Biochemist: The target is a bacterial cytidine deaminase: MSSVCRCKVADGELVKAAVKARKLAYCPYSKYRVGAVVVGASGAVYTGANVENASFGLTVCAERIAIFKAITGGEKAIKAVYVAAKMPNPCGACRQVMAEFMRPDGKVVLISATGEGRIRRVETQTLKTLLPHAFSPAGAGL

The starting binder is a nanobody, numbered sequentially along its chain: EVQLVESGGGLVQAGGSLRLSCVASGILFSSTQLAWYRQPPGNERDWVATIGKDLIVYADSVKGRFTVSRDNAKNTLYLQMNSLEPEDTATYYCWDENRKIWGQGTLVTVSS

Predicted starting complex, target first:
Amino acid sequence: MSSVCRCKVADGELVKAAVKARKLAYCPYSKYRVGAVVVGASGAVYTGANVENASFGLTVCAERIAIFKAITGGEKAIKAVYVAAKMPNPCGACRQVMAEFMRPDGKVVLISATGEGRIRRVETQTLKTLLPHAFSPAGAGL
Amino acid sequence: EVQLVESGGGLVQAGGSLRLSCVASGILFSSTQLAWYRQPPGNERDWVATIGKDLIVYADSVKGRFTVSRDNAKNTLYLQMNSLEPEDTATYYCWDENRKIWGQGTLVTVSS
Repeated sequence: MSSVCRCKVADGELVKAAVKARKLAYCPYSKYRVGAVVVGASGAVYTGANVENASFGLTVCAERIAIFKAITGGEKAIKAVYVAAKMPNPCGACRQVMAEFMRPDGKVVLISATGEGRIRRVETQTLKTLLPHAFSPAGAGL
Repeated sequence: EVQLVESGGGLVQAGGSLRLSCVASGILFSSTQLAWYRQPPGNERDWVATIGKDLIVYADSVKGRFTVSRDNAKNTLYLQMNSLEPEDTATYYCWDENRKIWGQGTLVTVSS
């Protein structure tokens, strides 16, 4: 399994990996599959997919699964996040988790794909664009 | 006024090559993410390739045969199409992701 790779991986491969990661989703209630790929500061690659719960407040999005794997795998920061779904825009909670570990100019790649895996659109954003004026512990004196 | 104008389409035999151009006016390409799409006759517009500041990605159907590039000095986006197949027959469009603007399209016909 290529969930952790120290080799340099081309951006096009990461896009395809995020689309493929959707197959790992546990989403019996919504049937909405999301896949994510995260690149750590080391260049290592981590994958995630959404894991739903009957109590929807306990659901964990693909982006957060991948970020948590990266951090507990030893990464000190996240360089990029690739998200694939029919509508790949991260929720607010995911944007806040990204802000904990990514610089404002960190890359977030949004991949619109059909259920069959056909890519319809690829859009690159920065974290700053997705979460302007983000809460900062340092800015809050913490 | 922002406009995108594609050119370079035409009739080509299978195995041949073409280079498409998309020239922008009213914007700087260096400040935007760009893409090529194509619409085969009677079908929906399909994504072909995207080029951004740090990203180049291709649809599986064209990977290895098509190369997207840009020349910021000329404000021009290119699509080099090699090893063309009849299935590549389509009207090709350039797309400015930031401004949500399509070009007029250029027709590519690949004969067997």

Structural biologist: Every structure and binding effect we discuss is computed, not measured.

Biochemist: Relative to the starting design, should T50V+L55Y+K100D raise or lower binding?

Structural biologist: Lower it sharply, most likely. In the starting binder's CDR2, T50 rests against target V122 and L55 against target D11, while K100 in CDR3 lies near the like-charged target R121. The candidate has no reliable pose, and no single substitution can be blamed.

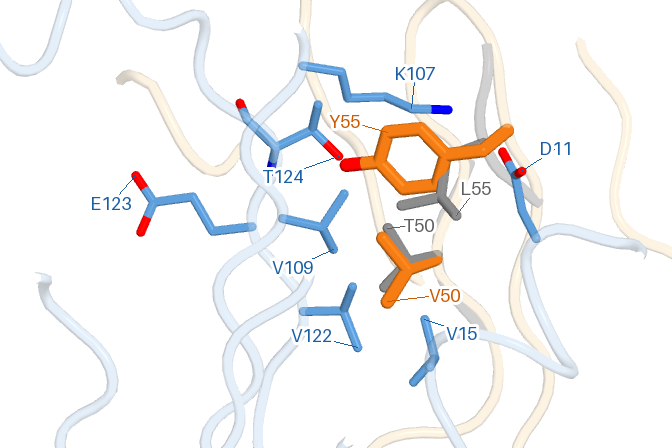
L55Y and T50V are overlaid on the earlier pose near target D11 and V122, with old side chains gray, new ones orange and target residues blue. These views use one predicted model apiece and draw its polar contacts as dashes; a bond that most other predictions lack is treated as absent in the text.

Biochemist: Rank L55T against the incumbent, still our starting design. Which binds more strongly?

Structural biologist: The incumbent, by a wide predicted margin. Threonine is shorter and more polar than leucine, so it may not reproduce the packing against target D11. Without a credible pose, that remains an inference.

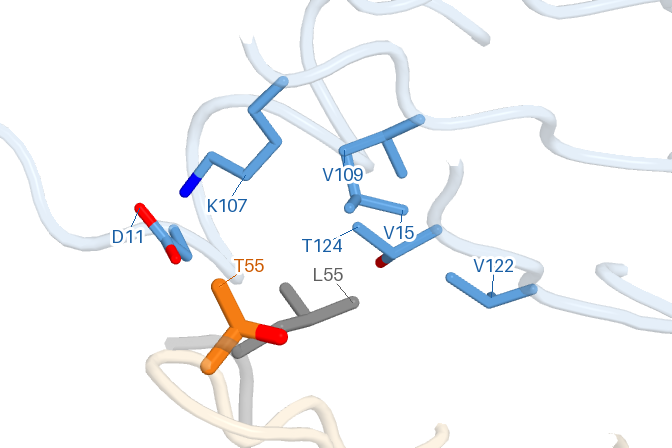
L55T is overlaid on the earlier pose near target D11, V109 and V122.

Biochemist: Does Q33G+D54P+V57I strengthen the binder's hold?

Structural biologist: No, predicted binding gets much weaker, and the placement becomes uncertain. Binder Q33, in CDR1, hydrogen-bonds to the backbone of target V122 and T124, which glycine has no side chain to do. Binder V57 packs against target G12, V15 and V122, while binder D54 only grazes the target. Losing the glutamine is one plausible cause among several.

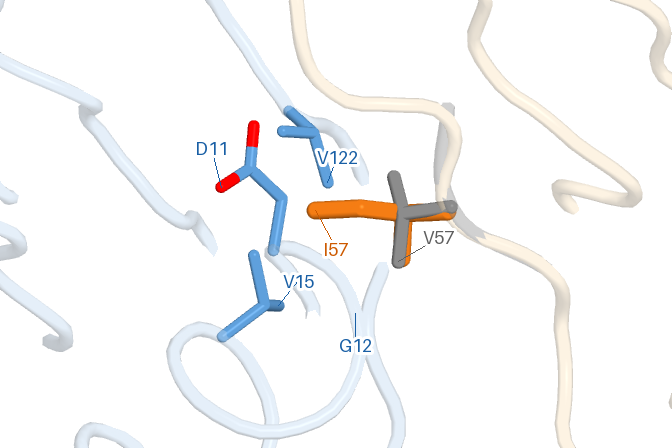
V57I is overlaid on the earlier pose near target G12, V15 and V122.

Biochemist: If we make K100E, do we lose affinity?

Structural biologist: Yes, predicted affinity falls steeply, and no convincing complex emerges. Replacing a positive charge near target R121 with a negative one looks attractive, but the contacts don't explain the result. Binder E97 already pairs with that arginine, so another acid might be unwelcome.

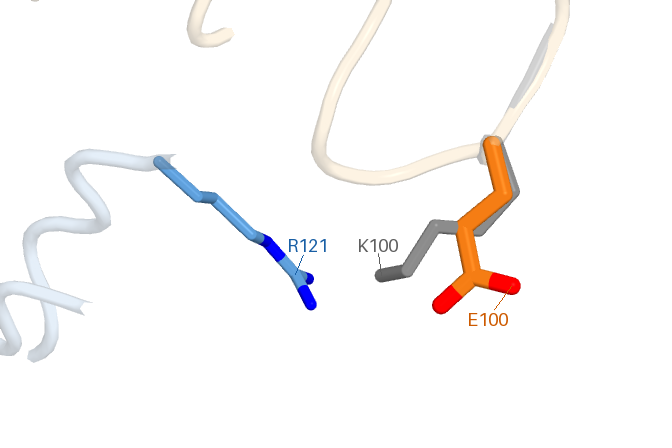
K100E is overlaid on the earlier pose beside target R121.

Biochemist: Would S31T+Q33T+N98P tighten the grip?

Structural biologist: No, it is expected to weaken it greatly, leaving no dependable pose. Binder S31 and N98 have no lasting target contacts. Threonine may be too short to make Q33's hydrogen bonds to the target strand, though proline could also distort CDR3.

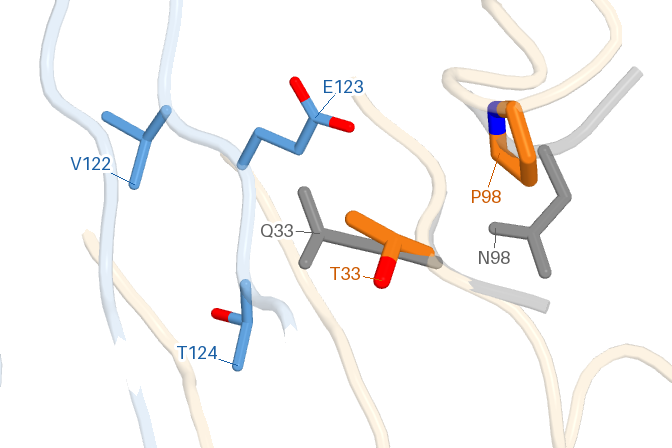
Q33T and N98P are overlaid on the earlier pose near target V122, E123 and T124.

Biochemist: What is the impact of Y58I on binding strength?

Structural biologist: Predicted strength increases, and this becomes the incumbent. Binder position 58, in CDR2, hydrogen-bonds to target K16 through its backbone both before and after. That bond needs no aromatic ring, but its persistence doesn't explain the gain.

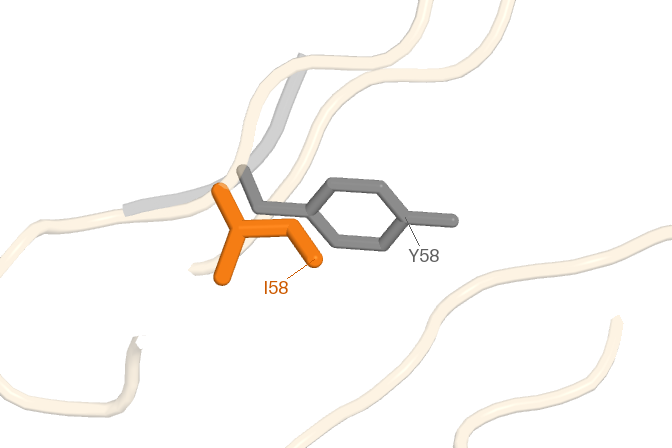
Y58I is shown with no target residue close enough to be drawn.

Biochemist: Relative to the new incumbent, should T50V+I58M+W95V raise or lower binding?

Structural biologist: Most likely lower it a great deal. Binder T50 loses its hydroxyl beside target V122, and I58, whose backbone binds target K16, becomes more flexible. Binder W95 has no persistent target contact, though so large a side chain could support CDR3. The docking is too uncertain to separate these effects.

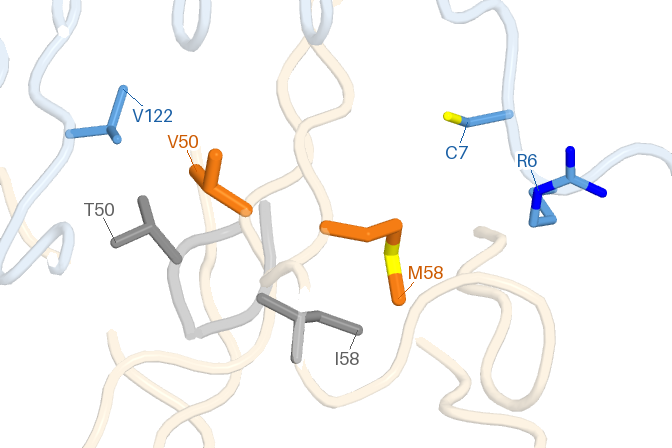
T50V and I58M are shown with target R6, C7 and V122.

Biochemist: Rank F29I+G52A+I56L against the incumbent.

Structural biologist: The candidate appears stronger, so all three substitutions carry forward. Their own contacts are sparse: binder position 29 stays off the target, A52 newly brushes target T124, and position 56 trades a faint touch on target G12 for one on D11.

The pose shifts, however. Binder T50 gains a hydrogen bond to the target's V122 backbone, and W47 packs against target R121, while binder I58 loses its bond to target K16. The benefit may come from this reseating, with no one substitution identifiable as the cause.

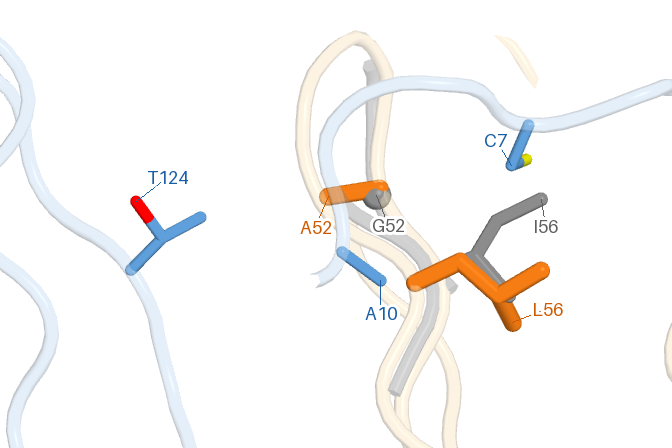
I56L and G52A are shown near target C7, A10 and T124, with the old binder laid onto the new pose.

Biochemist: Does T50R+I51Y+D54N strengthen the hold?

Structural biologist: No, computed binding is far weaker, with no trustworthy arrangement. Binder T50 sits against target V122, where a long, charged arginine may fit poorly. Tyrosine adds bulk at binder I51, which makes no regular target contact. Binder D54 now bonds through its backbone to target K107, and asparagine removes a negative charge near that lysine. Any of these could contribute.

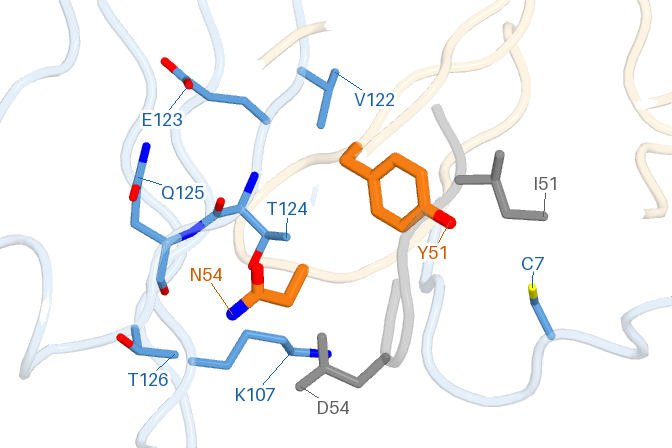
D54N and I51Y are overlaid on the earlier pose near target K107, V122 and T124.

Biochemist: If we make Q33S+D54P+L56M, do we lose affinity?

Structural biologist: Yes, the predicted loss is large, and the binder finds no clear position. Its Q33 packs against target E123 and T124 and bonds to the T124 backbone, a reach serine probably lacks. Proline constrains the binder's backbone where D54 meets target K107, while L56 only skims target D11. Shortening Q33 again accompanies a loss, but never on its own.

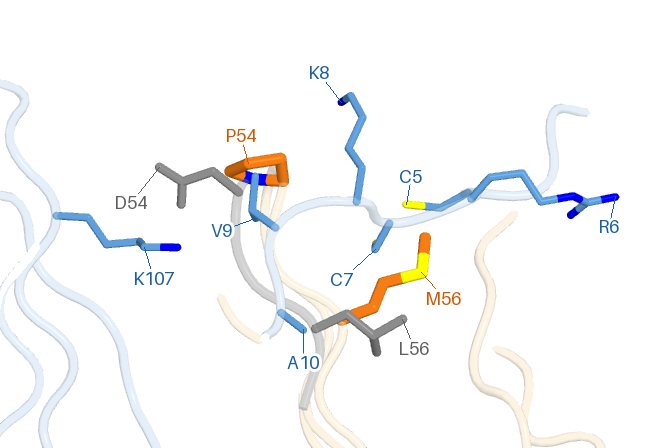
D54P and L56M are overlaid on the earlier pose near target C7, A10 and K107.

Biochemist: Would L55I tighten the grip?

Structural biologist: No, the modelled grip is much weaker. Binder L55 now lies against target V109 and T124. Isoleucine is similarly hydrophobic but branches nearer the backbone, which may not suit this particular seating. There is no reliable new pose to check.

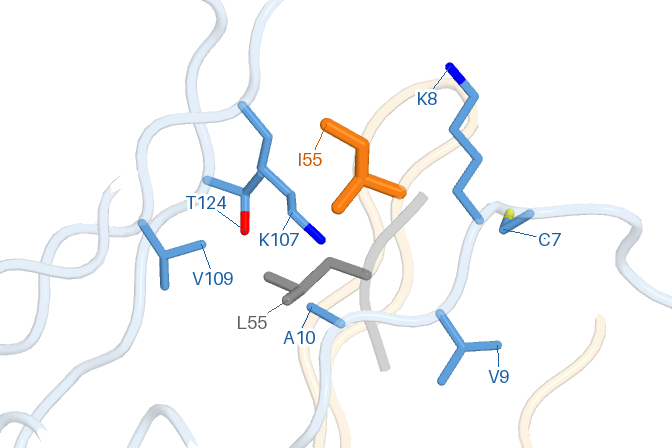
L55I is shown with target residues including K107, V109 and T124.

Biochemist: How does N98Y affect binding strength?

Structural biologist: It is predicted to be about the same, so the incumbent stays. Binder N98 has no stable contact, whereas tyrosine reaches the backbone of target T124 with a hydrogen bond. The pose moves too: binder Q33 and V57 gain contacts with target V122, but T50 loses its hydrogen bond there, and binder W47 leaves target R121. Gains and losses seem to cancel.

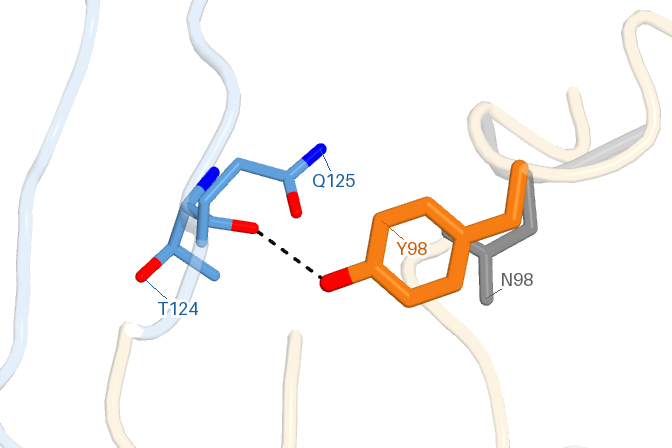
N98Y is shown near target T124 and Q125.

Biochemist: Relative to the incumbent, should T50I raise or lower binding?

Structural biologist: Lower it substantially, in all likelihood, with no well-defined complex. Isoleucine lacks the hydroxyl that lets binder T50 bond to the target's V122 backbone. The incumbent's pose may depend on that bond, or lack room for the larger side chain.

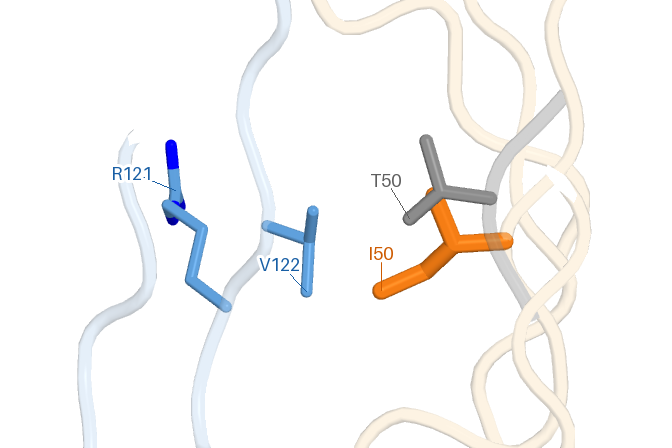
T50I is shown beside target R121 and V122.

Biochemist: Rank I51V+D54G+V57T against the incumbent.

Structural biologist: The incumbent looks far stronger, and the candidate cannot be placed with confidence. Threonine puts a hydroxyl where binder V57 meets the hydrophobic target V15. Glycine may loosen the binder loop where D54 bonds to target K107, and trimming I51 could alter the binder's own packing. Their shares are unknown.

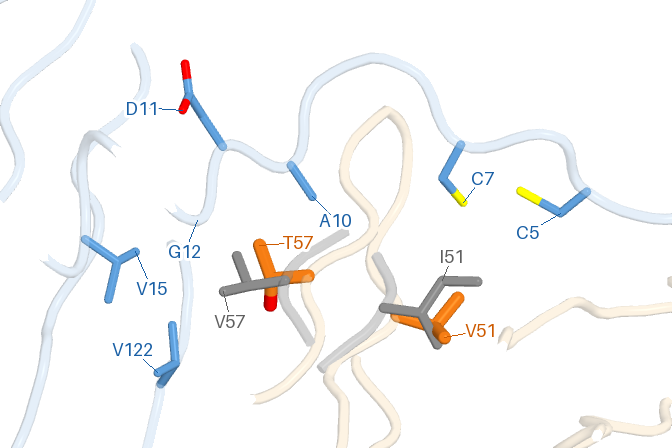
V57T and I51V are overlaid on the earlier pose near target G12, V15 and V122.

Biochemist: Does A52Y strengthen the hold?

Structural biologist: No, predicted binding gets weaker, though less drastically. Tyrosine packs against target T124, which alanine only brushed, and binder V57 and I58 recover some contacts. But the binder loses its hydrogen bonds from T50 to target V122 and from D54 to target K107, along with W47's packing on target R121. The ring seems to cost its neighbours more than it adds.

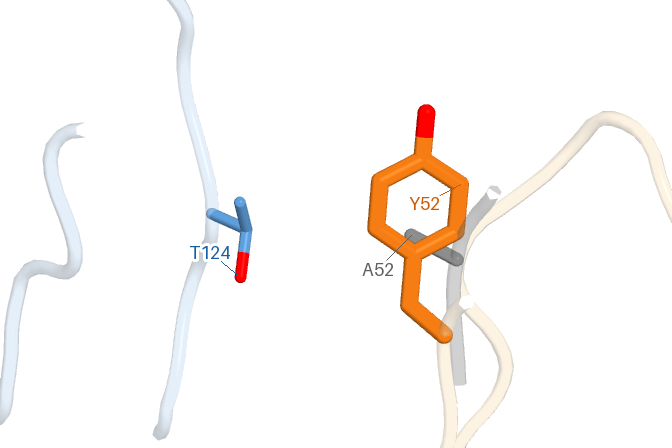
A52Y is shown beside target T124.

Biochemist: If we make T50I+L55I+N98Y, do we lose affinity?

Structural biologist: No, we are predicted to gain it, and this becomes the incumbent. The pose shifts, with binder I50 leaving target V122 for I119. Binder I55 packs against target D11, V109 and V122, and Y98 against target R121. Binder Q33 moves along the strand, giving up target E123 and T124 to bond with the backbone of R120 and V122, while binder A52 settles against target V122.

Individually, on the same incumbent, both isoleucines are heavy predicted losses and the tyrosine is neutral. Together they seem to allow a different seating that gives each isoleucine a hydrophobic partner.

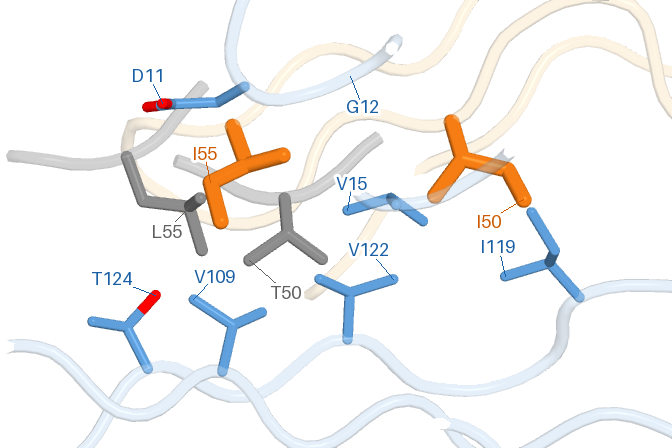
L55I and T50I are shown with target residues including D11, V109, I119 and V122.

Biochemist: Which design is best overall?

Structural biologist: That last candidate, carrying F29I+T50I+G52A+L55I+I56L+Y58I+N98Y. It is predicted to bind far better than the start, with moderate confidence in the interface.

Its sequence is: EVQLVESGGGLVQAGGSLRLSCVASGILISSTQLAWYRQPPGNERDWVAIIAKDILVIADSVKGRFTVSRDNAKNTLYLQMNSLEPEDTATYYCWDEYRKIWGQGTLVTVSS

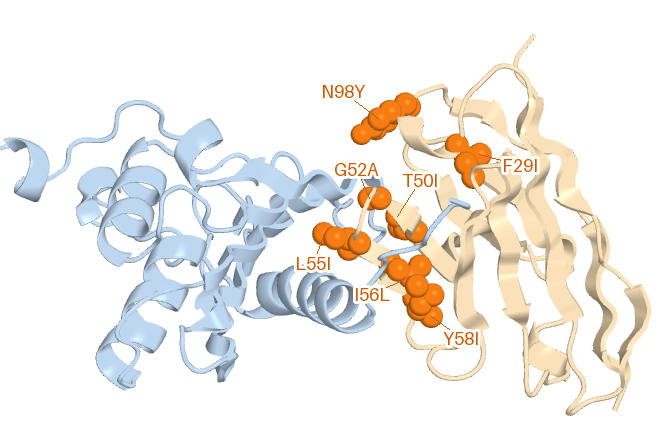
The whole final complex is shown with the target pale blue, the binder pale orange and side chains that differ from the start as orange spheres.

Biochemist: What does this target want from a binder?

Structural biologist: The predictions favor hydrophobic cover for its strands and adjoining helix. Binder W47 and I50 meet target I119, a small A52 meets target V122, I55 spans target V109 and V122, and V57 meets target V15. Binder Q33 supplies a long polar side chain for the strand's backbone, while binder E97 and Y98 lie against target R121.

Complementary charges surround that core, although those pairings go untested. Binder E44 and D46 pair with target R118, binder D60 with target K16 and K20, and binder K63 with target E13. At binder position 58, which bonds to target K16 through its backbone, isoleucine is favored over tyrosine.

In the binder, the predictions argue against threonine at 55, tyrosine at 52 and glutamate at 100. Shortening Q33 or replacing D54 also looks risky, though only combinations support that. Above all, they favor choosing positions 50, 55 and 98 together, because a side chain that fits poorly in one pose can suit another.